# A minibinder on the sheet of a Bacilli serine protease

The binder covers a largely hydrophobic β-sheet surface on its target, a serine protease from Bacilli (the sequence may represent a single domain). Its first helix lies across the face of the sheet, while its second strand pairs with the sheet's edge, beside a target helix.

Target sequence: MSNYEIKDKGINKDSEATSAVSTISYEIENALINKTSARDINKQLETLQGNNKFPSNLQFIDAFYGPKTSSSGAAFLDNNTGKVIVGFAGTKW

Starting binder, 64 residues: MIEIEDGNIYLDDDGEPKEIAKKVLKLVRENPPKVREEVEKNGGKIELVNKLKNGKIVEILIIA

Backbone model:
């Protein structure tokens, strides 16, 4: 298991795809900051999906954290629509 | 090749949707200030269209 546990933050299996990606991208950023691998992130997301806490149609593809720019990104494929959805997150002030 | 310009981008890539997703993520990773500027300029999202050789269209959404 990773050092960070990704939380569902109120997402469920019926959440709209862009809302789910936007929300989970911040948890993925936290996981990346804590050195969680993309493979372990995917594993945790699959677990959330199995518990109806993340839409099953959203397939996690990859993610990155750029500490110099304080930015992160997470890419999903929505298997119901064929759309690629990339959440772009970062600490911003 | 993928380029972001004025919120209007044609993505001309014959790859599978998963590979397209990786290339979009690479673009975002390599150009964070430009991506943020374009997303903010376009109301919090960028929508792109990629047409595959088989005629299918892959829609791409970058959100912040």
């Amino acid at each position: 298991m990773s050092n960070y546990e990704i939380k569902d933050k109120g997402i469920n299996k019926d959440s709209e795809a862009t809302s789910a990606v936007s929300t989970i991208s911040y948890e993925i950023e936290n996981a990346l900051i804590n050195k969680t691998s993309a493979r372990d992130i995917n594993k945790q997301l699959e677990t959330l999906q199995g518990n109806n806490k993340f839409p099953s149609n959203l397939q996690f593809i990859d993610a990155f954290y750029g500490p110099k720019t304080s930015s992160s990104g997470a890419a999903f494929l929505d298997n119901n629509t064929g759309k690629v959805i990339v959440g772009f997150a970062g600490t911003k002030w | 090749m993928i380029e972001i310009e004025d919120g209007n981008i044609y993505l001309d890539d014959d790859g599978e949707p998963k590979e397209i997703a990786k290339k979009v993520l690479k673009l975002v990773r390599e150009n964070p200030p430009k991506v943020r500027e374009e997303v903010e300029k376009n109301g919090g999202k960028i929508e792109l269209v990629n047409k595959l050789k088989n005629g299918k269209i892959v829609e791409i959404l970058i959100i912040a």

The binder helix runs from target Leu77 and Ile61 toward Phe64, Phe88 and Thr69. The binder strand makes backbone hydrogen bonds with target Val84, Val86 and Phe88. Nothing here is measured; every structure and outcome is a computed prediction. Each variant is built on and compared with the template, meaning the best design so far.

## The helix face and the paired strand

If the binder takes on A21L/R36V/I60W, its engagement with the target is predicted to be severely impaired. In the template, helix residue Ala21 sits against target Ile61 and Val84, Arg36 leans on target Phe88, and strand residue Ile60 meets target Val84. The variant cannot be placed reliably, so its contacts are unknown. Two larger side chains may crowd the area around target Val84.

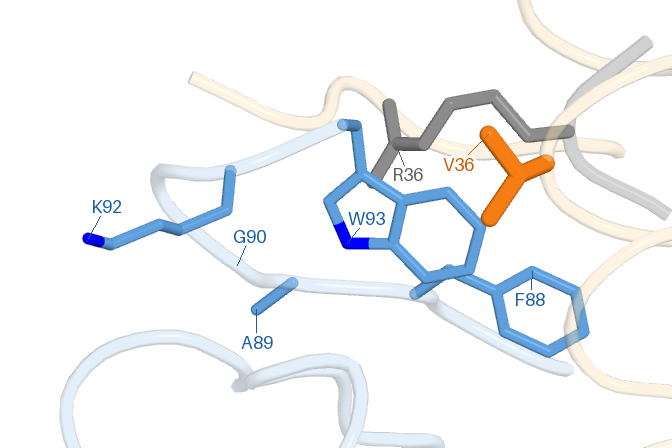
Binder R36V near target Phe88, Gly90 and Trp93, with the old side chain gray, the new one orange and target residues blue. In every panel, a dashed line is a polar contact in that particular model; the text counts only contacts that most of the models share.

In silico, the affinity of A21W/R36L/I63F declines sharply relative to the template. The same two helix positions change, along with binder Ile63, which rests against target Thr18, Val21 and Ser22. Again no trustworthy complex emerges. The aromatic rings may be too bulky, but their effects cannot be separated from the loss of the arginine.

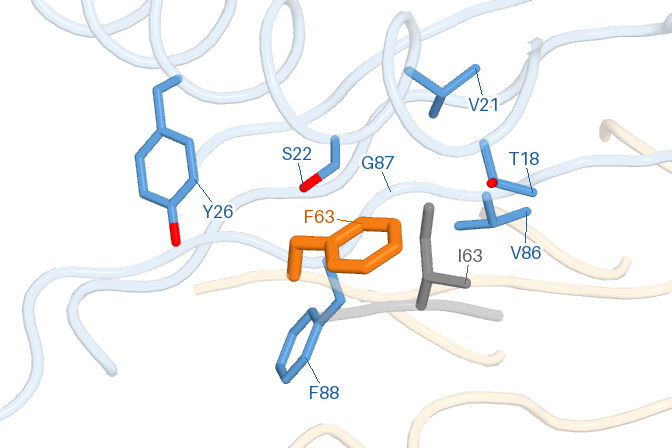
Binder I63F, overlaid on the template's pose, beside target Thr18, Val21 and Ser22.

Applied to the template, L25V/I62F disfavors predicted binding. Binder Leu25 reaches from the helix across target Asp62, Ala63, Phe64, Gly73, Ala74 and Ala75, whereas valine keeps only Phe64. Binder strand position 62 merely grazes the target with either side chain. The shorter reach of valine is therefore the likelier cause, though it is not tested alone.

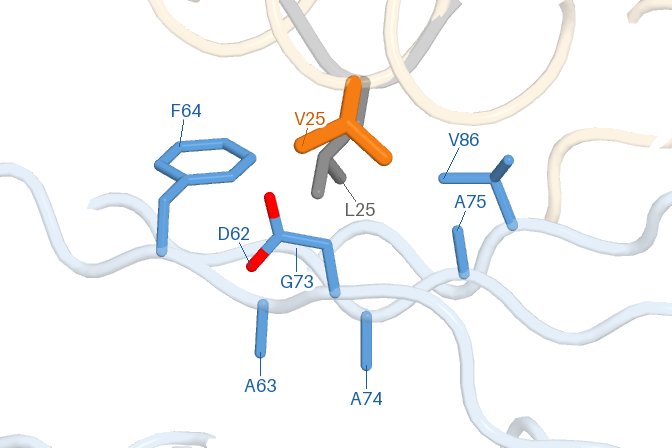
Binder L25V over target Asp62 to Phe64 and Gly73 to Ala75.

The computed binding call for E47N is essentially no change. Position 47 lies on the binder's first strand, where neither glutamate nor asparagine holds a lasting contact with the target. Binder Pro32 picks up target Phe88 without evident benefit, and the template keeps Glu47.

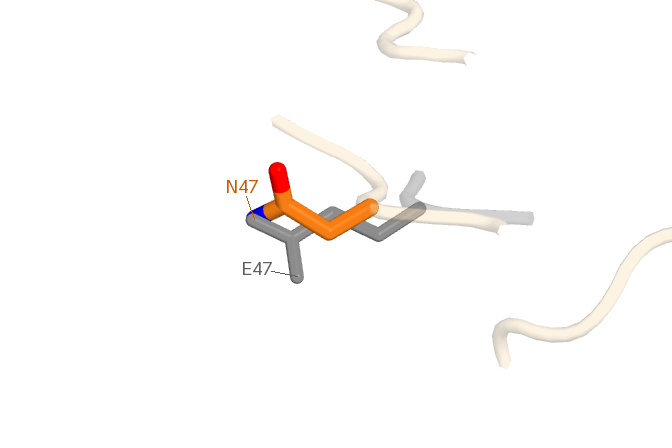
Binder E47N, with no target residue near enough to be drawn.

Computationally, the binder carrying V28S/I63V binds less favorably than the template. Binder Ser28 still meets target Phe64 and Phe88, but a small polar side chain is probably a poorer partner for those rings than valine. Binder Val63 keeps the strand's hydrogen bonds and loses target Val21. Packing also thins at binder Val24, Leu25 and Arg36. Either substitution could be responsible.

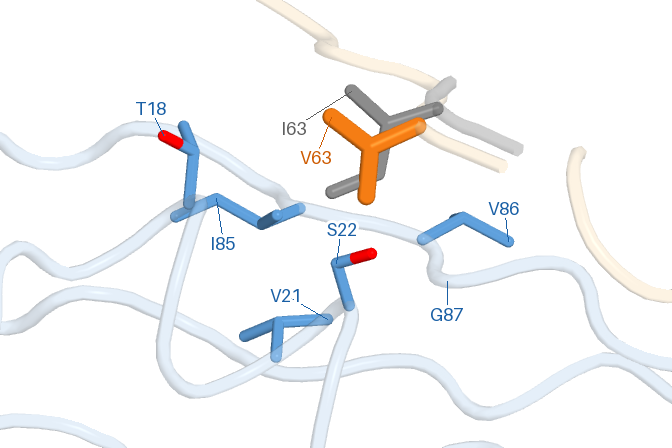
Binder I63V beside target Thr18, Val21 and Ser22.

From what the model says, L25Y likely has little effect on binding. Binder Tyr25 retains much of leucine's footprint and hydrogen-bonds to the backbone of target Ala63, but gives up target Gly73 and Ala74. Binder Lys18 and Lys22 also lose target Ile61. Gains and losses appear to cancel, and Leu25 stays.

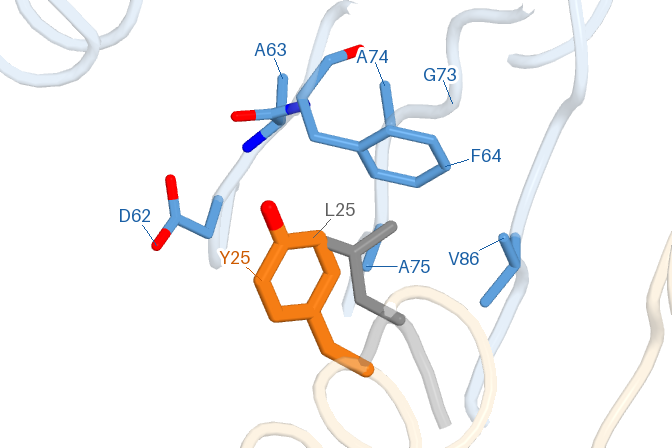
Binder L25Y over target Asp62, Ala63, Phe64 and Ala75.

If the binder takes on A21L/I60M, its modelled engagement with the target is greatly weakened. Both original residues touch target Val84, one from the helix and one from the strand, and the variant has no dependable bound arrangement. As with the earlier enlargements of binder Ala21, there may be room for little more than a methyl group, although Met60 could also contribute.

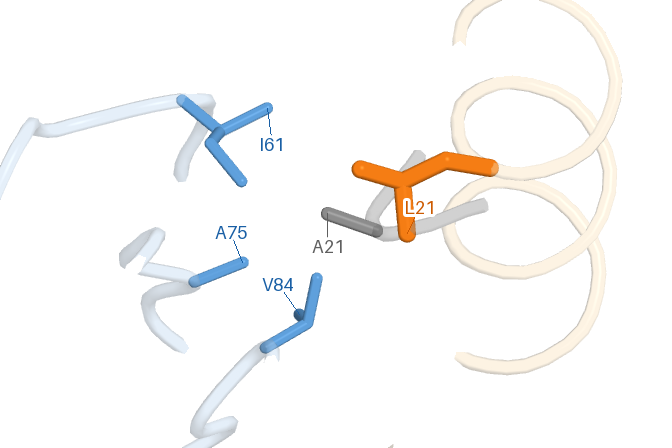
Binder A21L among target Ile61, Ala75 and Val84.

## The sheet edge and the aromatic patch

In silico, the affinity of E59P improves over the template. Binder Glu59 forms a salt bridge with target Lys83. Proline gives that up, yet still lies against the lysine and keeps the backbone hydrogen bond with target Val84, which its carbonyl can accept. No new contact explains the gain; the ring may hold the strand in a shape suited to pairing. E59P is carried forward.

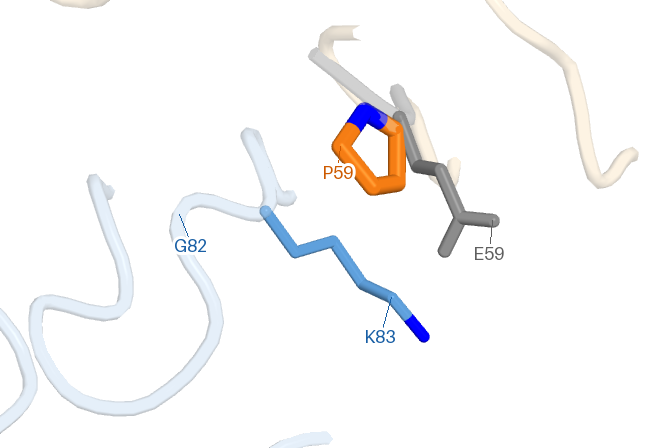
Binder E59P next to target Gly82 and Lys83.

Applied to this new template, R29I/I63F strongly disfavors predicted binding. Binder Arg29 touches only target Phe64, while Ile29 also reaches Thr69, Ser71, Ser72 and Phe88. On the binder strand, however, Phe63 only brushes the surface and loses the backbone hydrogen bonds to target Val86 and Phe88. Binder Pro17 also leaves target Leu77. The added helix contacts apparently cannot offset a partly unpaired strand.

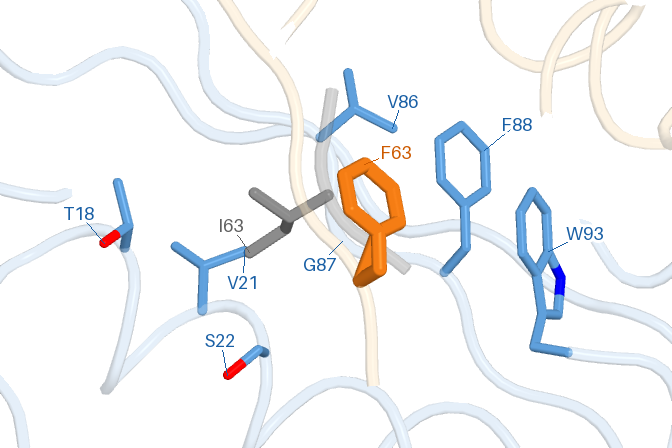
Binder I63F near target Ser22, Val86, Phe88 and Trp93.

The computed binding call for L25I/V28I/P32L is a large loss. In the template, these helix positions cover target Phe64, Phe88 and Thr69, but the variant's placement is too uncertain to read contacts from. Isoleucine, like valine, branches close to the backbone and may fit binder position 25 poorly. The other two substitutions add bulk to the same face and may share the blame.

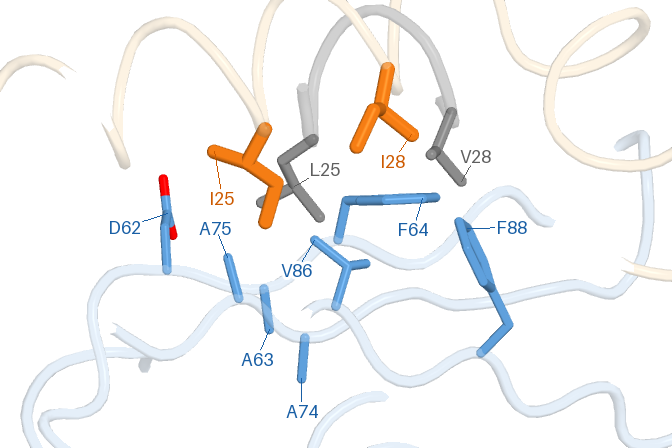
Binder L25I/V28I facing target Phe64, Ala75, Val86 and Phe88.

Computationally, the binder carrying I60F/I62G binds far less favorably than the template. Both strand isoleucines make only glancing contact in this template, near target Val84 and Val86, yet the variant yields no credible complex. Direct contacts explain little here. Glycine may loosen the strand, or phenylalanine may disturb the binder's own packing.

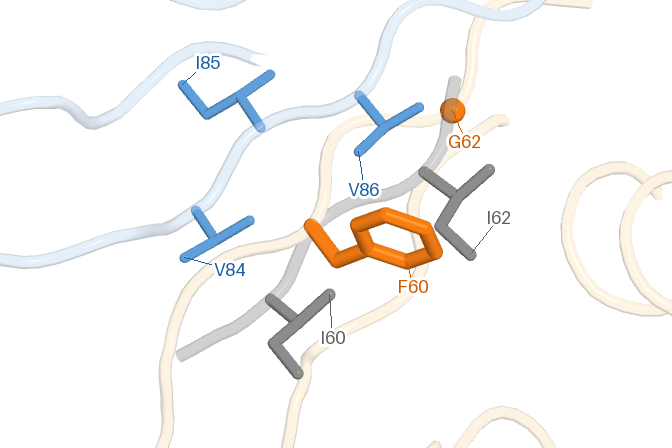
Binder I60F/I62G, overlaid on the template's pose, along target Val84, Ile85 and Val86.

According to the model, P17L/V39L/I63T likely enhances binding. Binder Leu17 keeps proline's contact with target Leu77, and Leu39 reaches from the helix to target Phe88, which the shorter valine does not steadily touch. Binder Thr63 packs less widely than isoleucine but preserves the strand pairing, while neighboring Ala64 gains a backbone hydrogen bond to target Ser22. Fuller cover of Phe88 is a plausible contributor, though no substitution is isolated. All three enter the template.

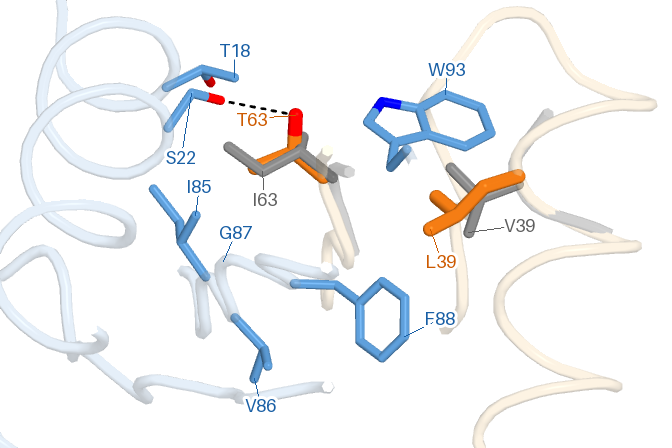
Binder V39L/I63T with target Thr18, Ser22, Phe88 and Trp93.

If the binder takes on R29L/L39I/L61M, its engagement with the target is expected to fall steeply. Binder Leu29 adds target Ser71 and Ser72 to the Phe64 contact, Ile39 still meets target Phe88, and Met61 keeps leucine's packing and strand hydrogen bonds. The losses lie elsewhere: binder Lys22, Val24 and Val28 part from target Ile61, Val86 and Phe64, respectively. The helix may have shifted, but the contacts single out no cause.

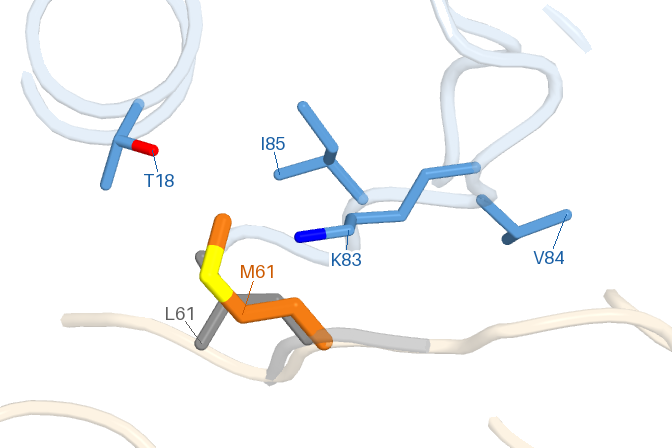
Binder L61M beside target Thr18, Lys83 and Val84.

In silico, the affinity of V28L declines relative to the template. Leucine touches target Phe64 and Phe88 just as valine does, but binder Pro32 loses Phe88, and binder Lys22 trades target Ile61 for a salt bridge with target Asp62. The longer side chain may nudge the helix out of its seat. Val28 stays.

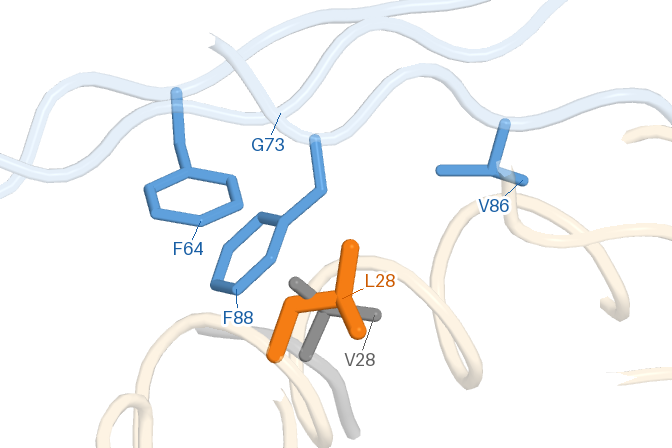
Binder V28L against target Phe64 and Phe88.

## The rim of the interface and the binder's loops

Applied to the template, P32A/P33D favors predicted binding. Binder Ala32 keeps proline's contacts with target Thr69 and Phe88, and Asp33 skims Thr69 where Pro33 has no stable contact. Binder Arg36 gains a hydrogen bond to the backbone of that threonine. Proline lacks the amide hydrogen used in helical bonding, so replacing the pair may let the helix settle more comfortably. Both substitutions are carried forward.

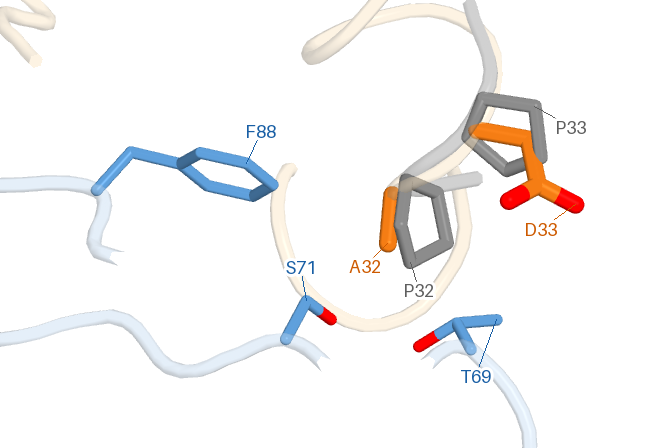
Binder P32A/P33D near target Thr69, Ser71 and Phe88.

The computed binding call for I4L/N8G is no appreciable change. Both are binder loop positions that stay clear of the target before and after substitution. Binder Arg36 adds a contact with target Thr91 to no clear effect, and the template is unchanged.

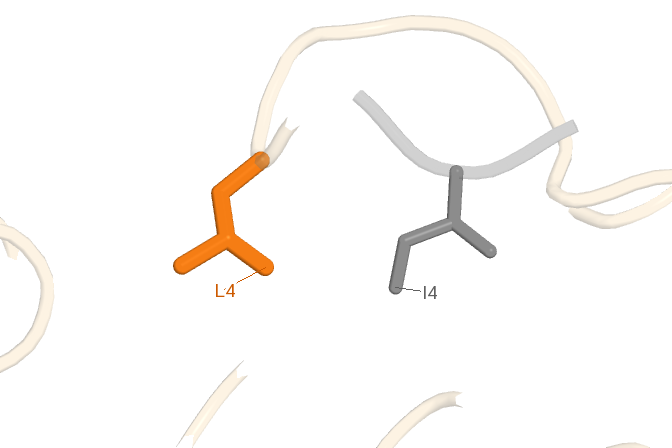
Binder I4L, with the old binder overlaid on the new pose and no target residue close enough to draw.

Computationally, the binder carrying K18H/R29I/T63F binds much less favorably than the template. There, helix residues Lys18 and Arg29 lie against target Ile61 and Phe64, respectively, and Thr63 now hydrogen-bonds to target Ser22 in addition to pairing with the sheet. The variant has no reliable placement. Phenylalanine removes that hydroxyl and may again be too large, though the helix substitutions could matter too.

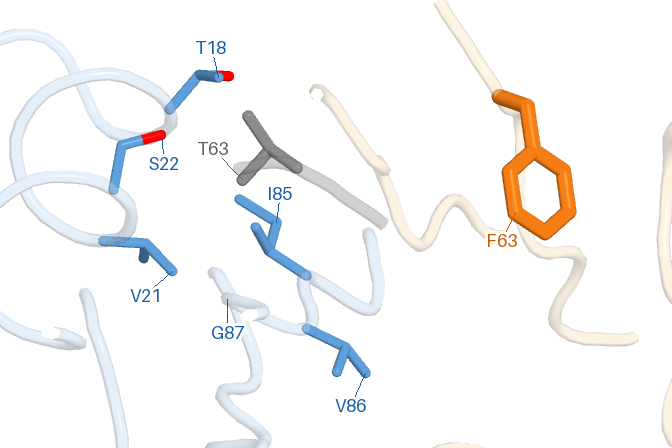
Binder T63F, overlaid on the template's pose, beside target Thr18, Val21 and Ser22.

## The whole interface

The best design carries P17L/P32A/P33D/V39L/E59P/I63T. Its interface is modelled with confidence, and it is predicted to bind far better than the starting design.

Final binder: MIEIEDGNIYLDDDGELKEIAKKVLKLVRENADKVREELEKNGGKIELVNKLKNGKIVPILITA

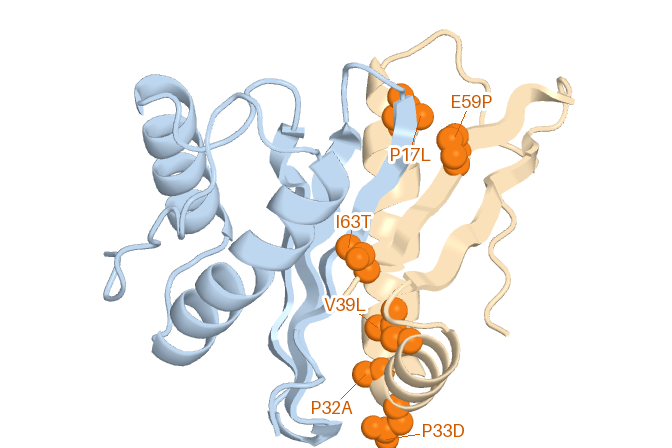
The final complex, with the target pale blue, the binder pale orange and side chains that differ from the start shown as orange spheres.

The predictions favor a binder strand that stays paired with target Val84, Val86 and Phe88 through positions 59, 61 and 63. Proline suits position 59 better than a salt-bridging glutamate, and binder Leu61 packs against target Thr18 and Lys83. Position 63 accommodates threonine or isoleucine, with threonine able to hydrogen-bond to target Ser22.

On the binder helix, they favor side chains sized to the surface: a small Ala21 against target Ile61 and Val84, leucine or tyrosine at 25 to span the sheet, and a compact, nonpolar Val28 against target Phe64 and Phe88, where leucine does worse. Leucines at 17 and 39 cover target Leu77 and Phe88, and Ala32 with Asp33 is preferred to two prolines. The support for these last four comes from combined substitutions.

The predictions argue against enlarging binder Ala21, placing phenylalanine at 63, using β-branched residues at 25, replacing the strand isoleucines at 60 and 62, or exchanging Arg29 or Arg36 for aliphatic residues. Each of these appears only alongside other substitutions, so they remain cautions. Across the series, a well-seated helix and an intact strand pairing appear to count for more than added hydrophobic bulk.